User: Which surface of the phage gp6-like head-tail connector protein does this nanobody cover?

Target: MEQITNDVLEQFKARMRITHSAEDDNLKRLLSFSISAIKSSCGPFDINGTEDTDQRAKELVFERTRYAYNDAVEYFEDNFLSDLTSLGISLITTTTTTMSEG

Starting nanobody: QVQLQESGGGLVQAGGSLRLSCTTSGRLSSNSVLSWFRQAPGEEREFVGAIFNGSDITDYADSVKGRFTISRDNAKNTFYLQMNSLKTEDTAVYYCAAGRLGGYTISEWFKYWGQGTQVTVSS

This is the structural model for those sequences.
Amino acid sequence: MEQITNDVLEQFKARMRITHSAEDDNLKRLLSFSISAIKSSCGPFDINGTEDTDQRAKELVFERTRYAYNDAVEYFEDNFLSDLTSLGISLITTTTTTMSEG
Amino acid sequence: QVQLQESGGGLVQAGGSLRLSCTTSGRLSSNSVLSWFRQAPGEEREFVGAIFNGSDITDYADSVKGRFTISRDNAKNTFYLQMNSLKTEDTAVYYCAAGRLGGYTISEWFKYWGQGTQVTVSS
Repeated sequence: MEQITNDVLEQFKARMRITHSAEDDNLKRLLSFSISAIKSSCGPFDINGTEDTDQRAKELVFERTRYAYNDAVEYFEDNFLSDLTSLGISLITTTTTTMSEG
Repeated sequence: QVQLQESGGGLVQAGGSLRLSCTTSGRLSSNSVLSWFRQAPGEEREFVGAIFNGSDITDYADSVKGRFTISRDNAKNTFYLQMNSLKTEDTAVYYCAAGRLGGYTISEWFKYWGQGTQVTVSS
């Protein structure tokens, strides 16, 4: 599980208009699960990164976490299938990995 | 187990068009990604473009955007690379590949590869 920085947590809380700290540990858990899920579905990204694909992935992480917070996570993938797929293909395109013939 | 076979390569003049085919044997899941790569002599293998099997979402390398189009014919278990406005720098062996999203490297994304087909663009 990736550790959630206070900055990422506070950004999510601001999005959800949560002003208390009573759920912070649970929100961090949900955010961590969402990062893992988006990496599994789409590929590598940095939740704190500045690349366009990092920012697109972060939005999907926050949306998945919102669904999970509202007991609706089973609807997330269908509702965001196009965005998840587009991010996944973009991660292949932006990867500059090359294969040498031996 | 999935096997891939390219066809349609050949010699073409610059400015011309060519369509490559990749026939798949075995079933691909709706979560599969299908891709074209190319390799010129002395160069590293280069990503050309990809299409998602389930929804026809595509993306392309900048060097081919607007000139190349990937499409799929599910009835024939075949996907295509339509190459228009060909340039001499498009000369390469073209490979089709199949895999899934969510890897970290090309080899994790694409587990199945064809043998390659030669495309030669003459001036």

Model: Mainly one helix face, including target T85, I89, I92 and T93, plus the loop around target P44. All structures and binding effects here come from computation, not experiment. Numbering is sequential along each chain, without an antibody scheme.

User: Each design mutates the best binder so far, the parent sequence. N53 in CDR2 has no stable target contact. Is N53W a predicted gain, loss, or wash?

Model: A loss. The design has no reliable modelled binding position, and the contacts don't explain why.

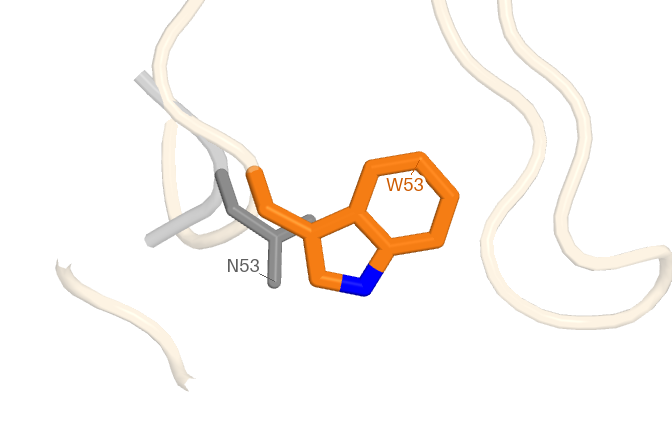
N53W overlaid on the parent's pose, old side chain gray and new orange, with no target residue (otherwise blue) close enough to draw. In every panel, a dashed line is a polar contact in that particular model; the description keeps to bonds found in a majority of the models.

User: L101 in CDR3 rests against target T85, G88 and I89. Is L101Q bad news for binding?

Model: Yes, predicted binding is worse, and the nanobody's placement becomes uncertain. Glutamine's polar amide probably suits this largely nonpolar patch poorly.

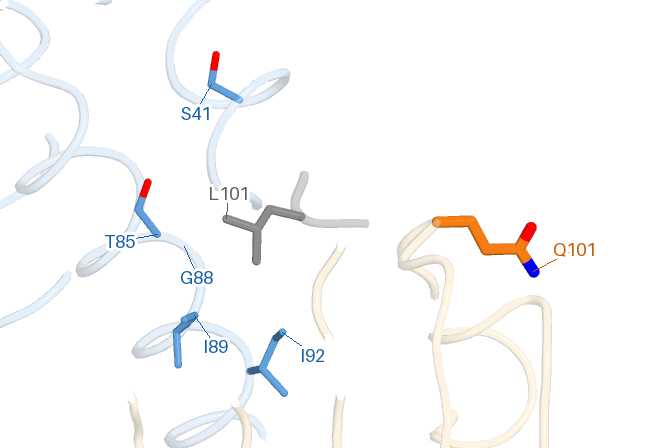
L101Q overlaid on the parent's pose, near target T85, G88 and I89.

User: A50 in CDR2 grazes target I89, while W109 in CDR3 lies against target L91, I92 and T95. Does A50S+W109M hold on as well as before?

Model: Yes, and even better in the prediction, so it becomes the parent sequence. Binder S50 sits against target I89, while M109 only brushes I92 and T96. Binder V33 and F52 also gain contact with target I89, and L101 with I92. Removing the bulky tryptophan may let the helix settle closer, but neither mutation can take sole credit.

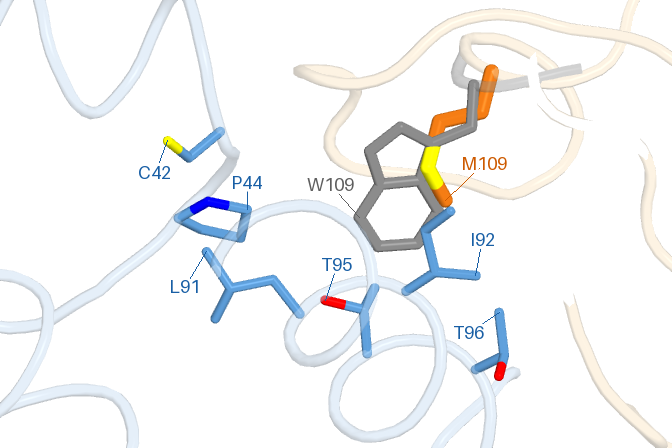
W109M with target L91, I92, T95 and T96.

User: I57 in CDR2 contacts target T85, S86 and I89. Claim: I57L and the parent sequence bind about equally. True or false?

Model: False; predicted binding is far worse, with no dependable bound arrangement. Both residues are hydrophobic and equal in size, so isoleucine's branching next to the backbone probably matters.

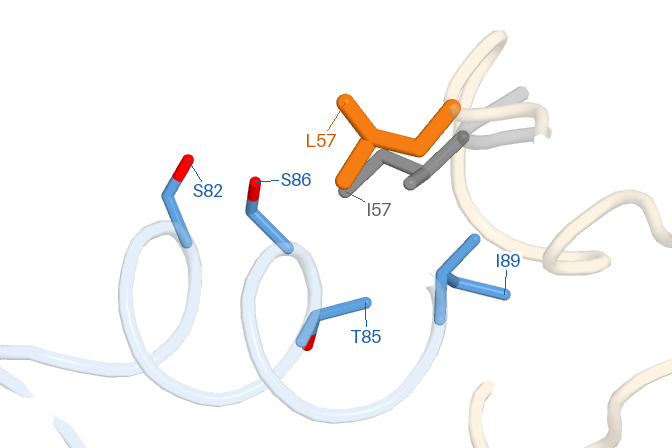
I57L with target T85, S86 and I89.

User: Binder L101 now touches target T85, G88, I89 and I92. Should L101H go into affinity maturation?

Model: No; it is predicted to undermine binding severely, and no convincing complex emerges. Histidine, like glutamine, brings polar atoms to a patch that seems to prefer an aliphatic side chain.

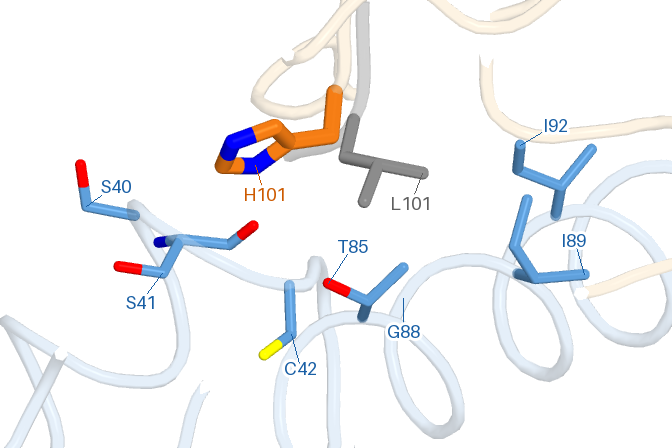
L101H overlaid on the parent's pose, near target T85, G88, I89 and I92.

User: Back to binder I57, against target T85, S86 and I89. Quick check on I57F: gain, loss, or wash?

Model: A large predicted loss, leaving the binding position unresolved. The ring may be too bulky here, and as with leucine, hydrophobicity alone seems insufficient.

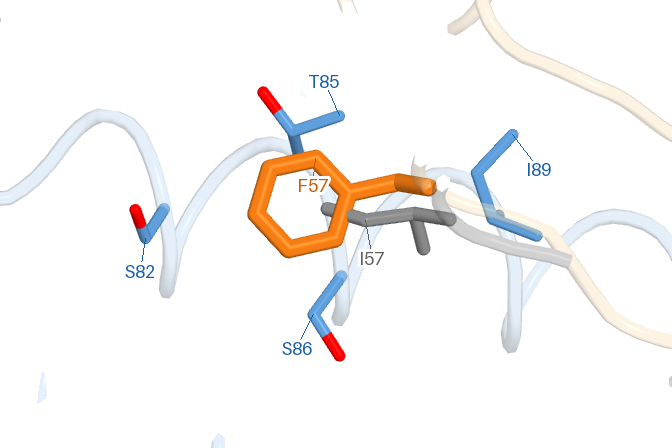
I57F with target T85, S86 and I89.

User: In CDR3, S107 has no lasting target contact, and M109 brushes target I92 and T96. Is S107A+M109W bad news?

Model: Yes, very bad news for predicted binding, and the new contacts cannot be assigned reliably. Tryptophan may no longer fit with serine at binder position 50, though this pair cannot separate the two mutations.

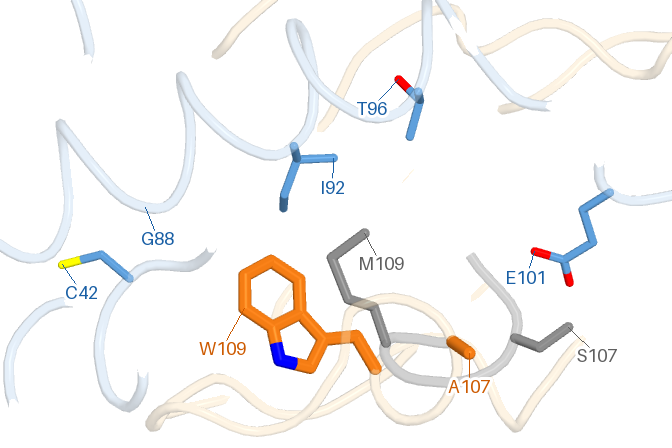
S107A+M109W overlaid on the parent's pose, near target I92, T96 and E101.

User: T58 in CDR2 lightly touches target I89. Does T58S still hold onto the target as well?

Model: Yes, it is predicted to hold better, and it joins the parent sequence. Serine keeps the same light touch on target I89, so the contacts don't explain why losing a methyl group helps.

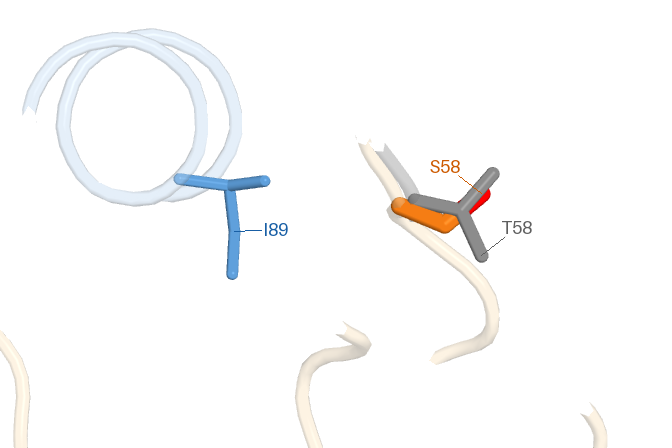
T58S with target I89.

User: In this parent sequence, binder S107 hydrogen-bonds to target E101. Claim: S107A binds about equally. True or false?

Model: True, as predicted. Alanine loses the bond and makes no steady contact, suggesting that water serves the glutamate about as well as serine does. The parent sequence keeps S107.

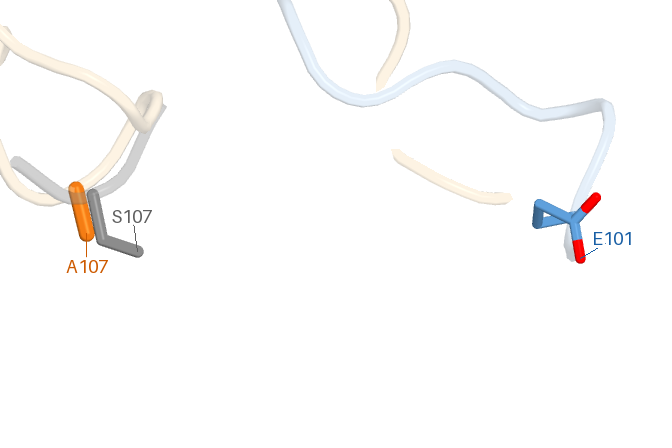
S107A with target E101.

User: G102 in CDR3 skims the target from K39 to G43. Should G102Y go into affinity maturation?

Model: No; expected binding drops sharply, and the nanobody has no clear placement. Glycine probably lets CDR3 pass close to the target, or bend in a way tyrosine cannot.

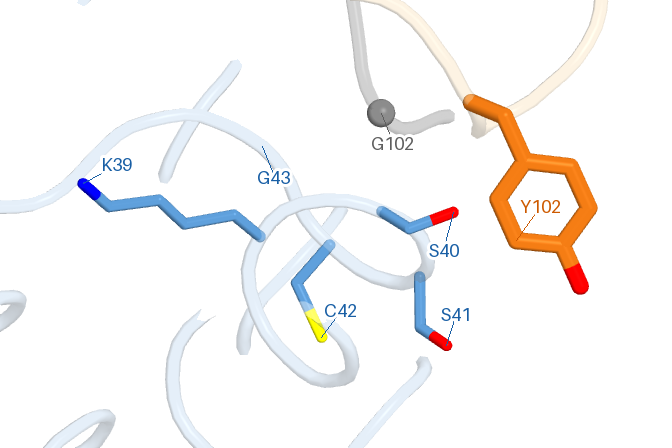
G102Y with target K39 through G43.

User: Binder I57 contacts target T85, S86 and I89, and G103 in CDR3 grazes target G43 and P44. I57F+G103E: gain, loss, or wash?

Model: A large predicted loss, without a trustworthy bound structure. I57F alone is already very damaging, so this says little about G103E beyond its failure to rescue the design.

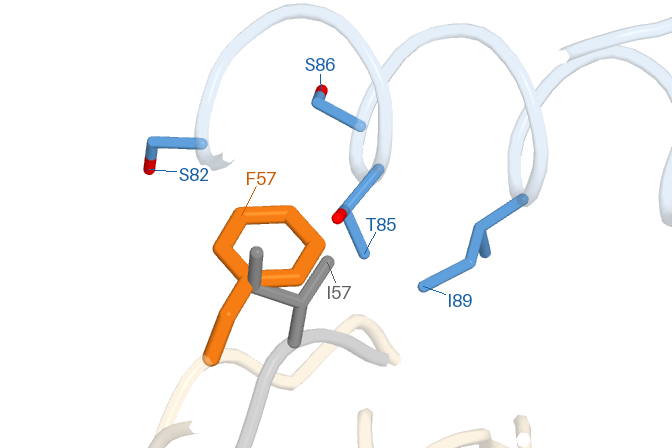
I57F with target S82, T85, S86 and I89.

User: Binder S50 now only brushes target I89 and I92, and binder G102 skims target K39 to G43. Is S50W+G102L bad news?

Model: Yes, computed binding is far worse, and the docking is uncertain. Both mutations put bulk where space looks limited, so either could be responsible.

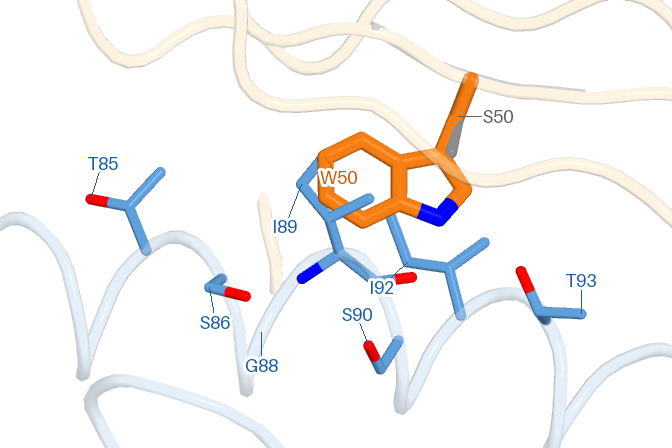
S50W overlaid on the parent's pose, near target I89, I92 and T93.

User: V33 in CDR1 leans on target I92. Does V33Y hold on as well as before?

Model: No, its predicted hold is much weaker. Tyrosine meets target T85 and I89 instead. Binder F52 loses target I89, and binder I57 trades S86 and I89 for S82. The large ring seems to displace its neighbors from the helix.

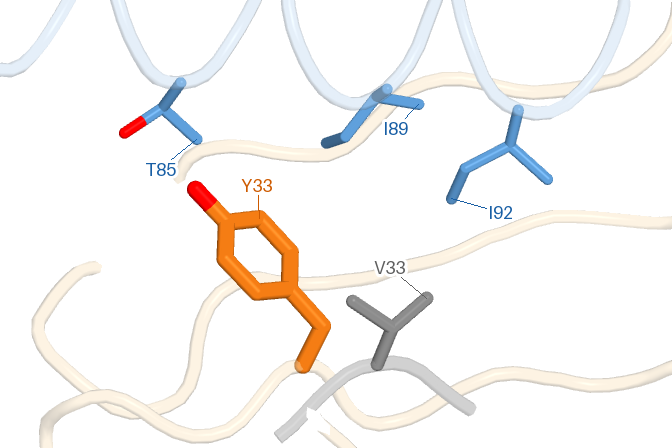
V33Y with target T85, I89 and I92.

User: Take binder S50 again, just touching target I89 and I92. Claim: S50G and the parent sequence bind about equally. True or false?

Model: False; the design is predicted to bind worse. Glycine grazes only target I89. Binder F52 loses that isoleucine, and binder D59 moves its hydrogen bond from target T93 to S90. Binder I57 gains target S82 and M109 presses closer to I92, evidently without compensating. Serine may help keep CDR2 aligned on the helix.

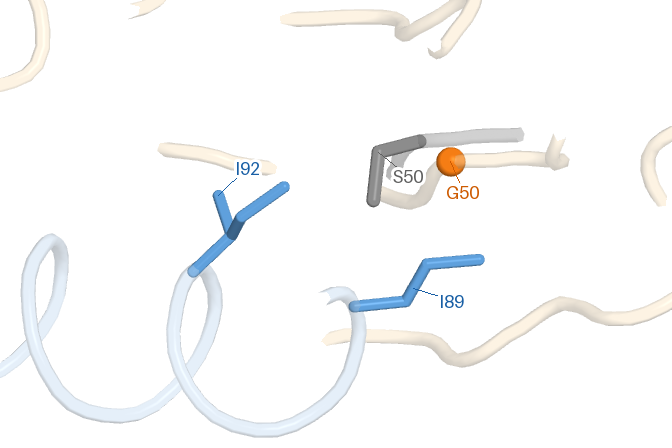
S50G with target I89 and I92.

User: T105 in CDR3 rests against target E101. Should T105N go into affinity maturation?

Model: Optional; predicted binding is about the same, so the parent sequence keeps T105. Asparagine merely brushes target T97, again suggesting that contact with target E101 contributes little.

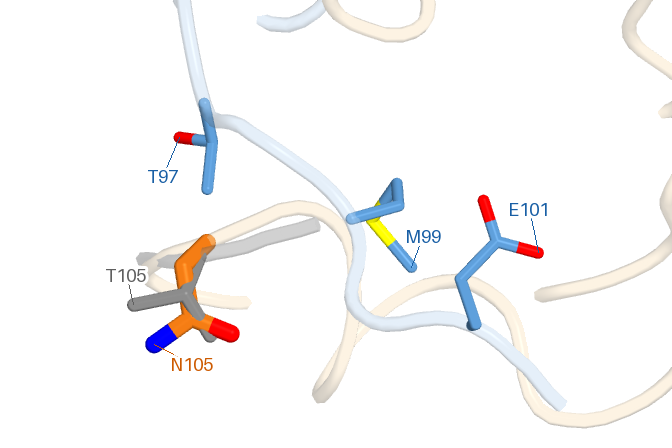
T105N with target T97, M99 and E101.

User: F52 in CDR2 lies against target T85 and I89. Quick check on F52H: gain, loss, or wash?

Model: A predicted gain, carried into the parent sequence. Histidine touches the same residues, so the contacts alone don't explain it. Its smaller, more polar ring may suit the hydroxyl of target T85 while still covering I89.

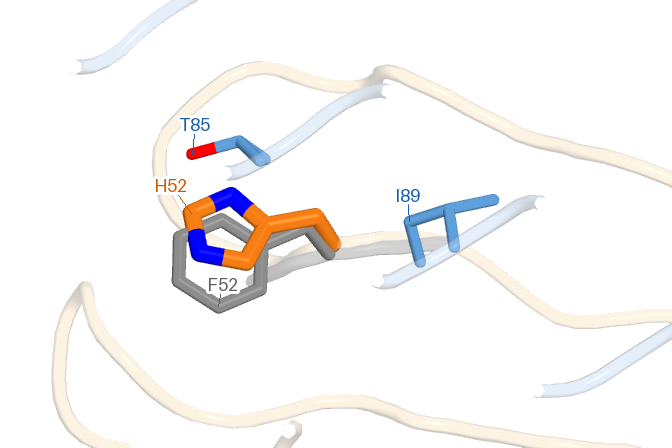
F52H with target T85 and I89.

User: I106 in CDR3 nestles against target T96, M99 and G102. Is I106D bad news?

Model: Yes, predicted binding falls steeply, with no well-defined complex. Aspartate probably sacrifices hydrophobic packing while placing a charge where it is costly to bury.

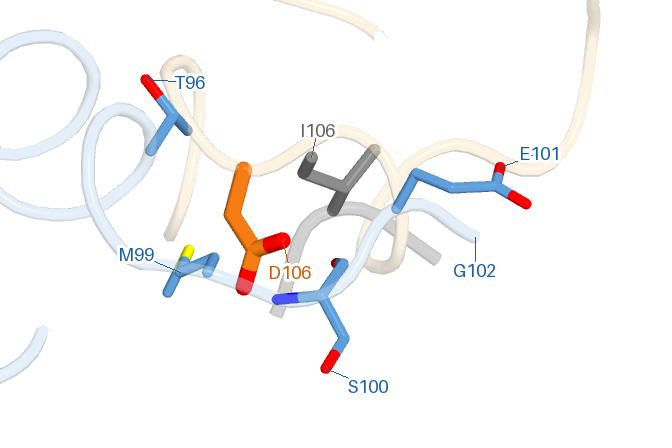
I106D overlaid on the parent's pose, near target T96, M99 and G102.

User: Binder H52 contacts target T85 and I89, and Y104 in CDR3 contacts target K39 and P44. Does H52N+Y104M hold on as well?

Model: No, it is predicted to hold less well. Asparagine keeps both partners, while methionine keeps target P44 but loses K39. Giving up either ring could reduce packing, and their effects are not separated.

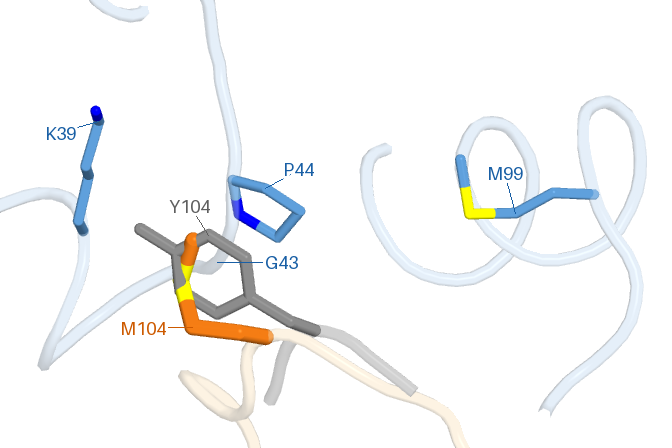
Y104M with target K39, G43, P44 and M99.

User: Which design is best overall?

Model: The one carrying A50S+F52H+T58S+W109M: QVQLQESGGGLVQAGGSLRLSCTTSGRLSSNSVLSWFRQAPGEEREFVGSIHNGSDISDYADSVKGRFTISRDNAKNTFYLQMNSLKTEDTAVYYCAAGRLGGYTISEMFKYWGQGTQVTVSS

It is predicted to bind far better than the start, with moderate confidence in the modelled interface.

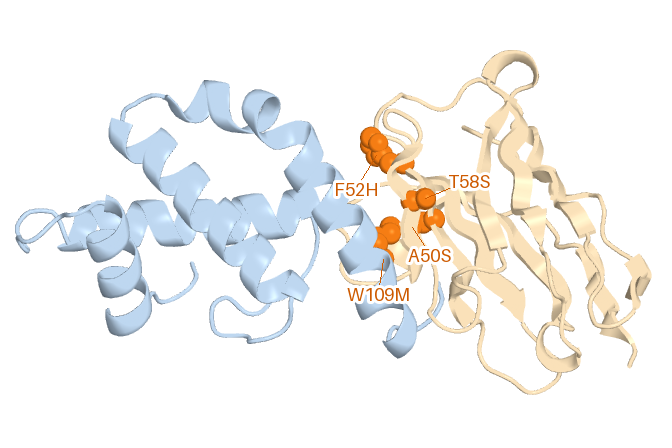
The final complex, target pale blue and binder pale orange, with side chains that differ from the start as orange spheres.

User: What does this target want from a binder?

Model: The predictions favor closely fitted, mostly hydrophobic cover around target I89 and I92. Binder V33, I57 and L101 supply it, together with framework F47 and CDR3's F110, while D59 hydrogen-bonds to target T93. Those last three binder positions are never mutated, so their importance rests on contacts alone.

On the binder, the predictions prefer isoleucine at 57, leucine at 101, histidine at 52 and serine at 58, with serine at 50 paired with methionine at 109. They also support keeping glycine at 102, a hydrophobic residue at 106 and, less certainly, tyrosine at 104 against target K39 and P44. Binder positions 105 and 107 tolerate the modest changes tried.

They argue against large rings at binder 33, 53 and 102, polar replacements at 101, aspartate at 106, glycine at 50, and reshaping 57, even to leucine.